Editing a minibinder against a Providencia fimbrial protein

The site on this Providencia fimbrial protein posed a double chemical problem: its strand edges offered backbone groups for hydrogen bonding, while the groove between them was lined with nonpolar side chains. A binder had to accommodate both, along with the charges nearby.

Target sequence: MTVKVTVVEKTCDIYGNQGPNQPITVEMGDLIIKNIDGKRYNTEIPYILECENSADNPALKLKINGTQMAGQAANVLKTSVDNLGLALKADSSNLNIGAWHKFNYKTRPRLSVTPIASGTGGINDGEMTASATLSVEYQ

Starting binder, 63 residues: MEDIDISFIFRGKERKGKYTPDKGTAEIPKNQHSRIKIKIDNFKIIITYPGEIEVKSKLKKEQ

Predicted structure:
Amino acid sequence: MTVKVTVVEKTCDIYGNQGPNQPITVEMGDLIIKNIDGKRYNTEIPYILECENSADNPALKLKINGTQMAGQAANVLKTSVDNLGLALKADSSNLNIGAWHKFNYKTRPRLSVTPIASGTGGINDGEMTASATLSVEYQ
Amino acid sequence: MEDIDISFIFRGKERKGKYTPDKGTAEIPKNQHSRIKIKIDNFKIIITYPGEIEVKSKLKKEQ
């Protein structure tokens, strides 16, 4: 049995600068380990949000899901590098992993990551990667 | 209950997939977007497109 539908609800699409079928890539560049202090190297998550029927500036909510770095604050995303996490923010506020953050379509929060050391051991040089998902829903 | 074939139009393109009623989930063949979440609520299909975030960097001891 096939159910044919037309999209009749308000829908949102989220993507990065590489287009809708590619990841949202955050290139943080070179991070000098001794400079990682939870403040430096703040880097924007460059998301593009397009919602249908959005002329009325609808109330939305967003959420970032991923693996929290063990033993760290709820907004700290685990990376591929031991003792190094990424603190998530929406504008100037901590954005806890898995928690909804409310906003309106025309007033989109700046999402960002800032590297932070766990303080429980050394950080090795080399490549660092991390991954998460960004979801947006109508309120 | 068996999977249901679904078909819908989003942004001018026909999309096809399967909806699993027992799980309340849908699977869409990987062709257009990263991950599509589908709900059915009072004859409405709510489709969202979560973005996959990939962070990349190089850690160095000194510049």

All structures and effects on binding described here came from computation, with nothing measured experimentally. In the starting model, binder residues 51–60 ran along the groove, while the binder's first strand paired with the target's N-terminus. At each step a script edited the template, meaning the best design so far. Residues belong to the binder unless identified as the target's.

Step 1. With S7V/I53L/L59D/E62K, the modelled interface deteriorated. No reliable pose emerged, leaving only the old contacts as evidence. L59 had nestled among target L31, I33, V81, L84 and M128, where an aspartate would probably be costly to bury. E62K also reversed a charge that had paired with target K34. The starting design remained the template.

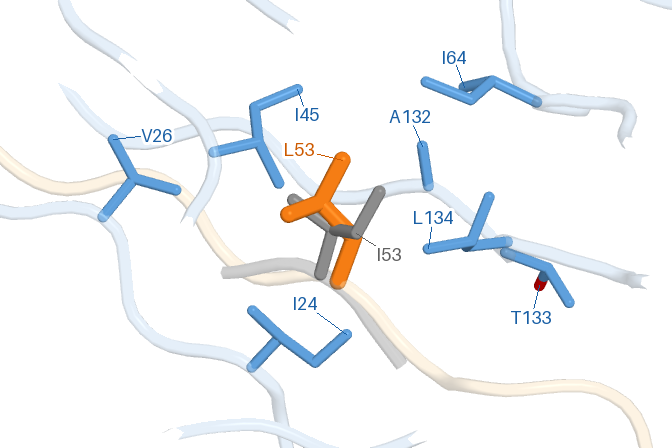
I53L near target I24, I45, I64 and L134, with the old side chain gray, the new one orange and target residues blue. The close-ups each come from a single predicted structure, whose polar contacts are dashed; the description keeps to bonds found in a majority of the models.

Step 2. R11N/I53Y/E54M/K60I made the modelled interface deteriorate and was discarded. The binder could not be placed with confidence. R11 and K60 had formed salt bridges with target D13 and D30, respectively, which neutral replacements could not supply. Tyrosine may also have been too large for the nonpolar pocket around I53.

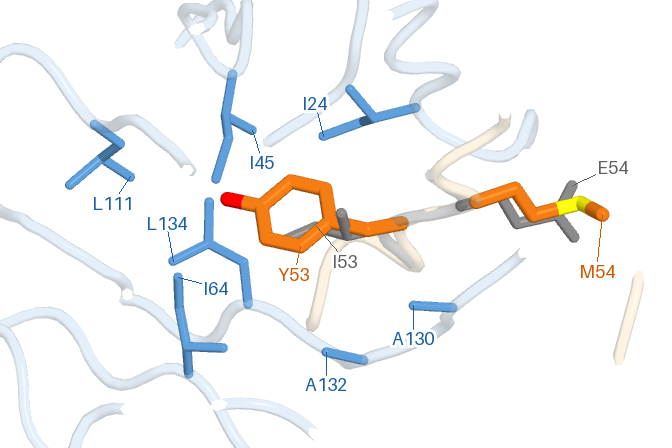
I53Y/E54M with target I24, I45, I64 and A132.

Step 3. After D5S/S7A/F10E/R11Y, the modelled interface was essentially unchanged, and the template stood. Position 7 lost its backbone hydrogen bonds to target V3 and V5, and positions 10 and 11 let go of target T11 and D13. These contacts apparently contributed little in the starting design.

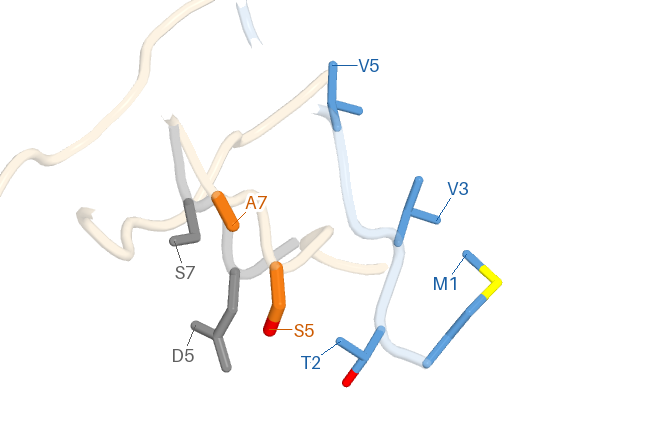
D5S/S7A beside target M1, T2, V3 and V5, with the old binder laid onto the new pose.

Step 4. E52V/E54I/K56I was rejected because the modelled interface deteriorated. The original residues had paired through their backbones with target I24, V26 and M28. Branched nonpolar residues usually suit strands and can make the same bonds, so without a dependable pose the loss went unexplained.

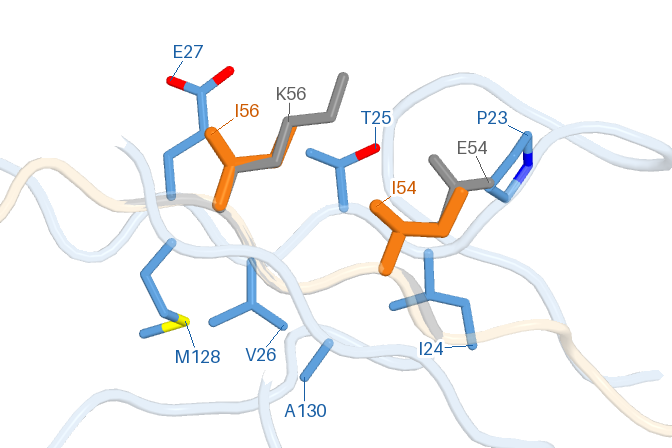
E54I/K56I alongside target P23, T25, V26 and E27.

Step 5. Under I4L/I53W, the modelled interface deteriorated, and neither edit was kept. I4 had rested on target V3, while I53 had fitted among target I24, I45, I64, A132 and L134. An indole plausibly overfilled that pocket, although the new placement was too uncertain to show it.

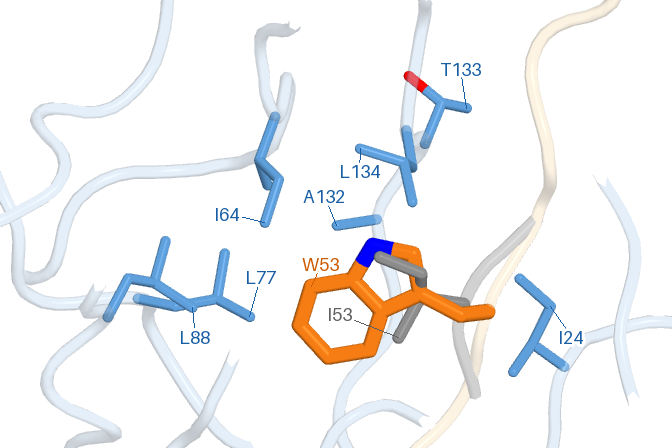
I53W amid target I24, I64, L77, L88 and L134.

Step 6. I4L/I47H/L59Y caused the modelled interface to deteriorate and was dropped. Again, no trustworthy pose resulted. I47 had only grazed the target, whereas L59 had occupied a largely hydrophobic pocket. Tyrosine's bulk and hydroxyl there were a likely cause, though not tested alone.

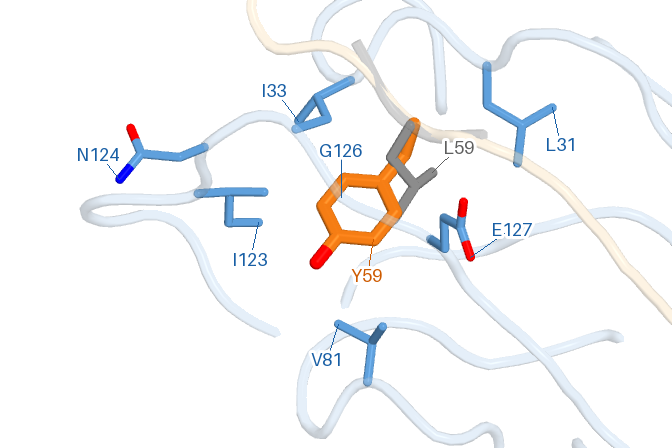
L59Y among target L31, I33, V81 and I123.

Step 7. E52K/E54A left the modelled interface about level, so the template was retained. Both positions preserved their backbone bonds, 52 to target I24 and 54 to target I24 and V26. Alanine gave up contact with target P23, while Y49 gained a backbone bond to target I14. Neither glutamate side chain seemed essential.

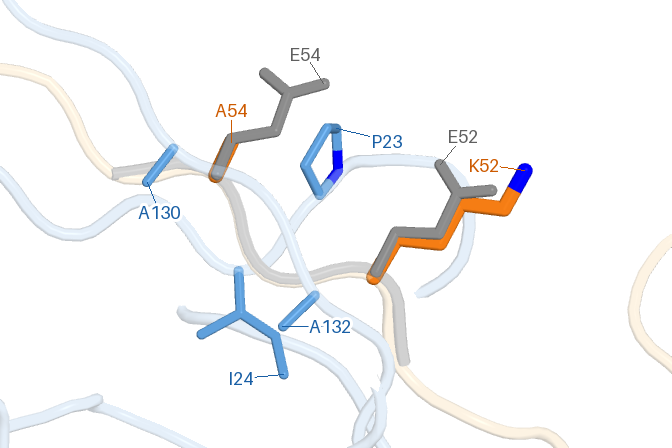
E52K/E54A with target P23, I24, A130 and A132.

Step 8. With D5Y/I45V/P50L/E52K, the modelled interface improved greatly, and this design became the template. P50 had scarcely met the target, but L50 lay against target T133 and S135. Nearby, T48 gained contact with target S135 and a hydrogen bond to target E137, and Y49 shifted from target D13 to T11. K52 kept the backbone bond to target I24, while Y5 and V45 made lighter contact than their predecessors. Replacing proline, which is conformationally restricted and lacks an amide hydrogen, may have let the strand settle, but that edit was not isolated.

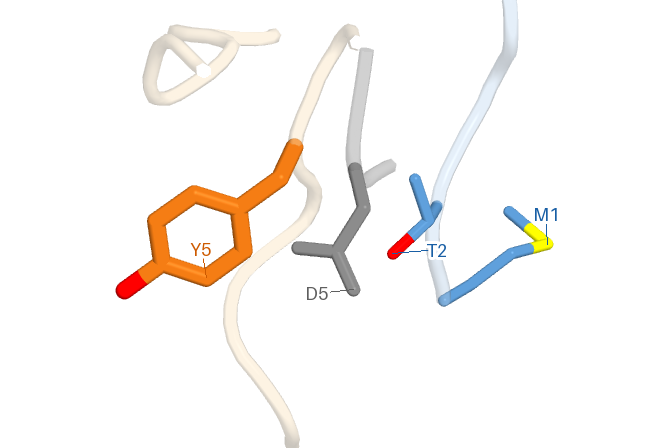
D5Y near target M1 and T2, with the old binder laid onto the new pose.

Step 9. Following F10L/I46V/L59F, the modelled interface deteriorated, and the edits were set aside. L10 added contact with target V7, and position 46 stayed peripheral. F59 kept the backbone bond to target G126 but exchanged contacts including target L31 and L84 for target I123, N124 and E127. E62 also lost its salt bridge to target K34. The rigid ring perhaps fitted the pocket less well than leucine.

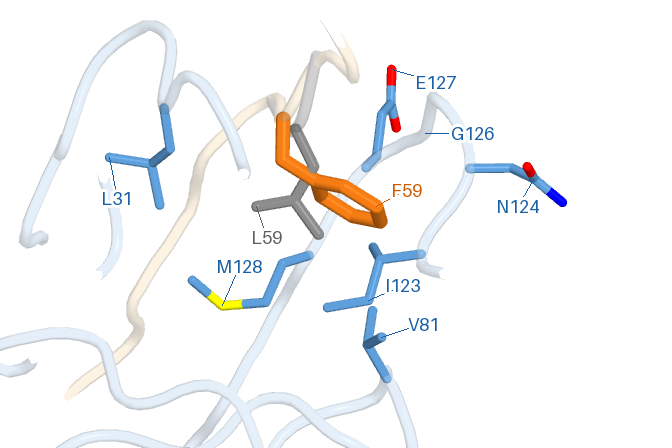
L59F surrounded by target L31, V81, I123 and M128.

Step 10. K37R/G51A improved the modelled interface, and both edits entered the template. Position 37 had no lasting target contact before or after. A51 preserved the backbone bond to target L134 and added a methyl group against target I14 and I24, making it the likelier contributor; alanine may also have steadied the strand. Elsewhere, K30 came against target D13, and Y49 hydrogen-bonded to the backbone of target C12.

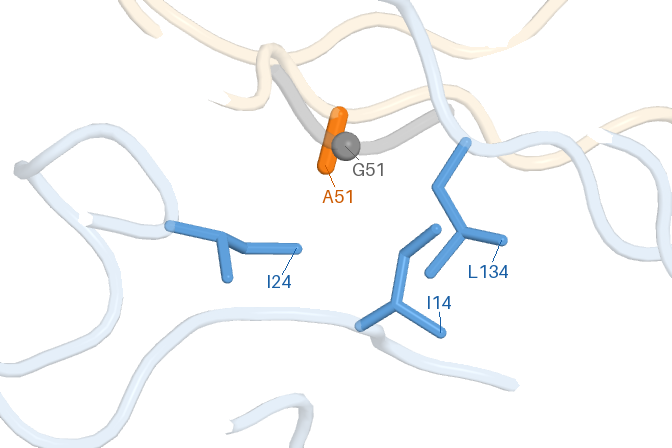
G51A beside target I14, I24 and L134.

Step 11. On introducing I4Y/L50W/A51G/E62V, the modelled interface deteriorated sharply, so the template stayed. Returning to glycine removed the packing against target I14 and I24, and Y49 lost its bond to target C12. W50 still touched target T133, Y4 reached target V3, and position 62 remained marginal. This supported a role for A51, although the other edits could have shared the blame.

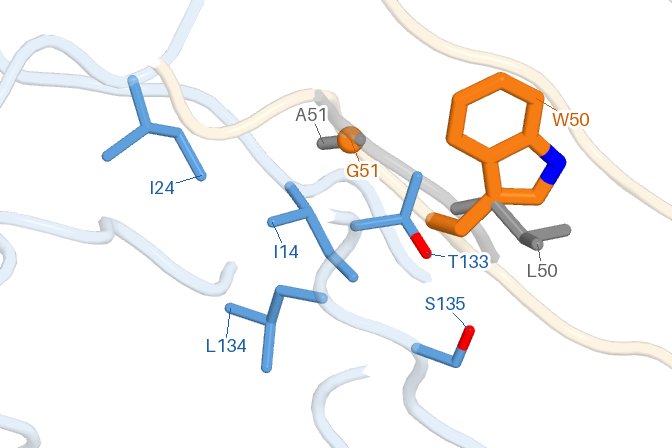
A51G/L50W with target I14, I24, T133 and S135.

Step 12. K30N/I36V/K39S led the modelled interface to deteriorate and was not carried forward. Positions 36 and 39 had no stable target contact in either form. K30 had made a salt bridge to target D13, for which N30 substituted a hydrogen bond, and neighbouring N31 lost its bond to target N21. The missing charge pair offered the simplest explanation.

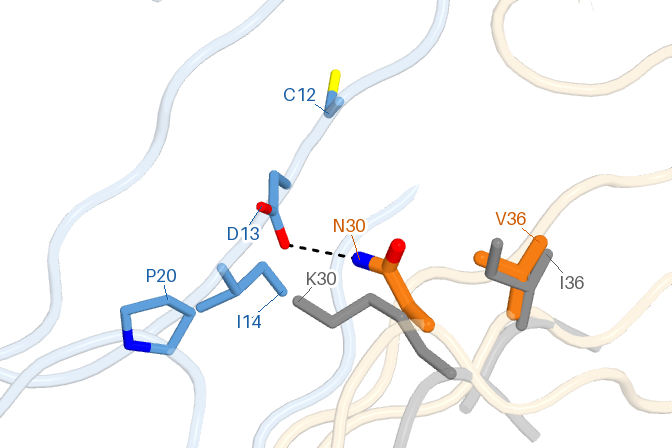
K30N/I36V with target C12, D13, I14 and P20.

Step 13. R11K/I53V/S57D yielded an improved modelled interface and a new template. Position 11 moved from target E50 and E52 to a salt bridge with target D13. The smaller V53 still met target I24, I45 and A132, but no longer target I64 or L134. D57 gave up serine's packing on target L31 and M128, lay against target E27 and M28, and hydrogen-bonded to the target backbone at M28 as well as G29. Carboxylates accept bonds from backbone amides readily, so the polar gains may have outweighed the lost packing.

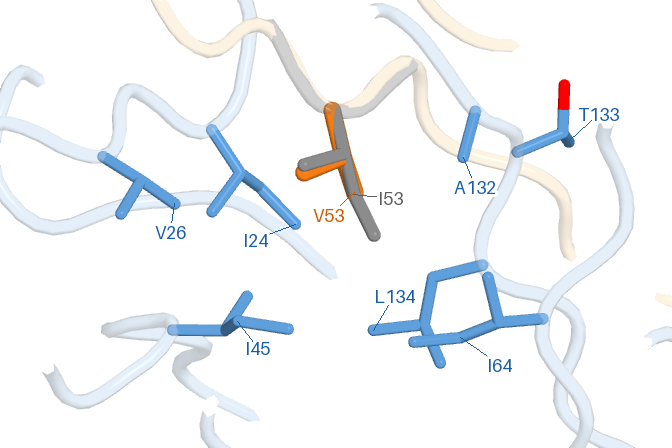
I53V among target I24, I45, I64, A132 and L134.

Step 14. With E54W/L59Q, the modelled interface deteriorated severely, and the pair was discarded. The prediction gave no credible pose. E54 had leaned on target P23, and L59 had filled the pocket by target L31, I33 and L84. A polar amide probably suited that pocket poorly, although the bulky tryptophan could also have interfered.

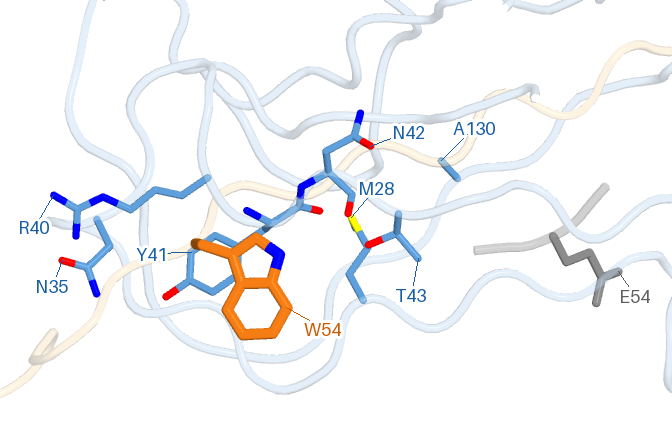
E54W with target M28, R40, Y41 and T43, the variant laid onto the earlier design's pose.

Step 15. P29K/K30N/N31K/V55A made the modelled interface deteriorate markedly, leaving the template in place. V55 had touched target V26, L86, M128 and A130, of which alanine's side chain reached only V26. N30 traded the salt bridge with target D13 for a hydrogen bond to target N21, K31 lost the bonds to target P20 and N21, and position 29 stayed out of contact. An underfilled groove and lost polar contacts may both have mattered.

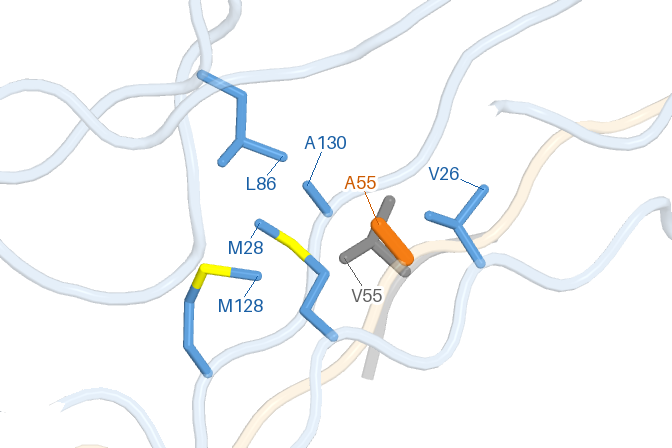
V55A amid target V26, M28, L86, M128 and A130.

Step 16. After D3F/F10N/K30D, the modelled interface deteriorated steeply, and nothing was kept. D30 put a negative charge close to target D13, presumably turning attraction into repulsion. N10 retained contact with target T11 but not D13. The first strand also loosened: positions 3, 5 and 7 lost backbone bonds to target V3, V5 and V7, respectively.

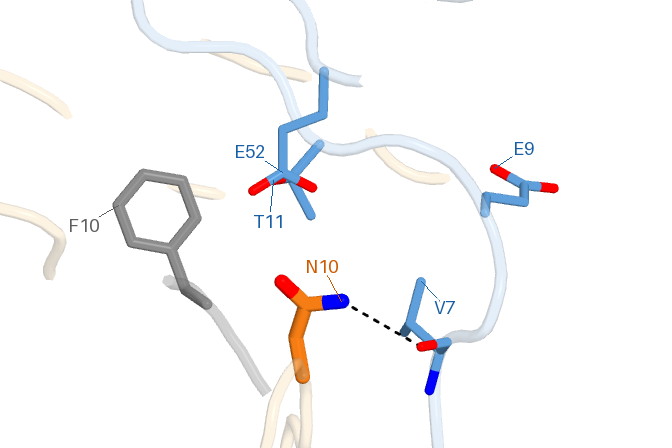
F10N near target V7, E9, T11 and E52, with the old binder laid onto the new pose.

Step 17. E14Q/N31I/T48V brought a large deterioration of the modelled interface and was rejected. Each edit removed polar contact: the salt bridge from E14 to target K4, the bonds from N31 to target P20 and N21, and the bond from T48 to target E137. V48 still touched that glutamate but had no hydroxyl to offer. The individual costs could not be separated.

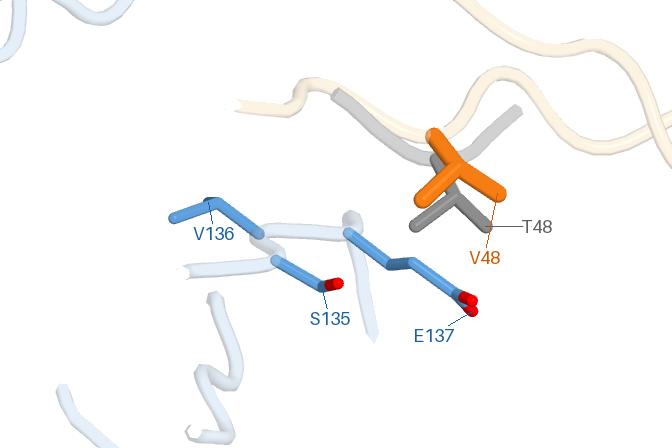
T48V beside target S135, V136 and E137.

Step 18. Under E2K/I6P/N31D/K52R, the modelled interface deteriorated heavily, and the template held. P6 lost the packing on target V5, and D3 and Y5 lost backbone bonds to target V3, consistent with proline disrupting the strand. K2 only skimmed target M1, which E2 had hydrogen-bonded. D31 still engaged target N21, while R52 kept its backbone bond to target I24 but left target P23.

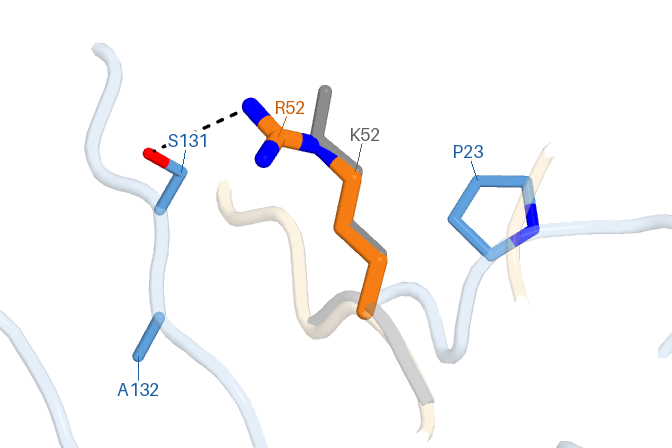
K52R near target P23, S131 and A132.

Step 19. With H33M/K60Y, the modelled interface deteriorated greatly, and both edits were dropped. M33 lay on target Q22 and P23 as histidine had. Y60 maintained the backbone bonds to target L31 and I33 but could not replace lysine's salt bridge to target D30. That was the evident loss, though it might not explain so large a decline alone.

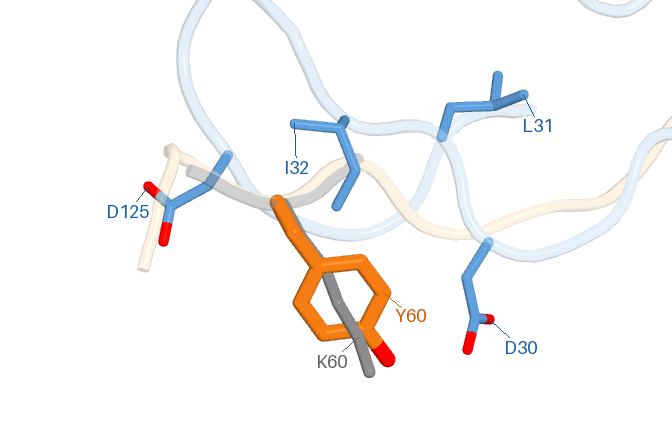
K60Y with target D30, L31, I32 and D125.

The best design overall was the template from step 13, carrying D5Y/R11K/K37R/I45V/P50L/G51A/E52K/I53V/S57D. Its modelled interface was confidently predicted and greatly improved over the start.

Final sequence: MEDIYISFIFKGKERKGKYTPDKGTAEIPKNQHSRIRIKIDNFKVIITYLAKVEVKDKLKKEQ

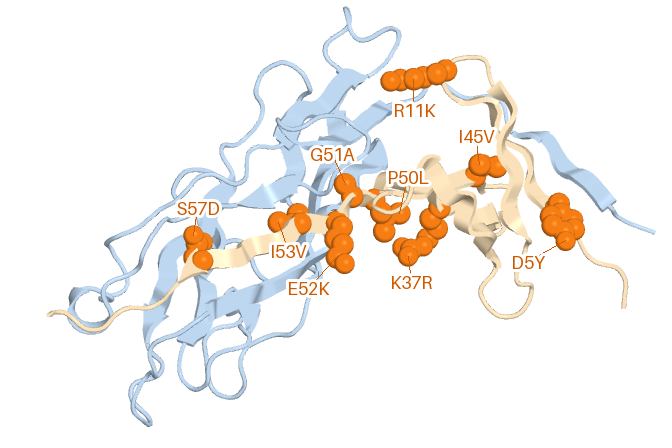
The whole final complex, with the target pale blue, the binder pale orange and side chains that differ from the start as orange spheres.

The predictions favored a binder that hydrogen-bonded along both sides of the groove through residues 49–60 and paired its first strand with target V3–V7. Within the groove they favored aliphatic side chains of matched size: alanine at 51, valine or isoleucine at 53, valine at 55 and leucine at 59. Around that core, the preferred design placed L50 on target T133, K11 and K30 by target D13, K60 by target D30 and E14 by target K4, with N31, T48 and D57 supplying hydrogen bonds.

The predictions disfavored designs with aromatics at 53 or 59, polar residues at 59, less bulk at 51 or 55, large nonpolar residues at 54, proline in either pairing strand, or no positive charge at 30 or 60. Because the edits came in groups, each preference remained an inference, best supported where it recurred, as at 30, 51, 53 and 59.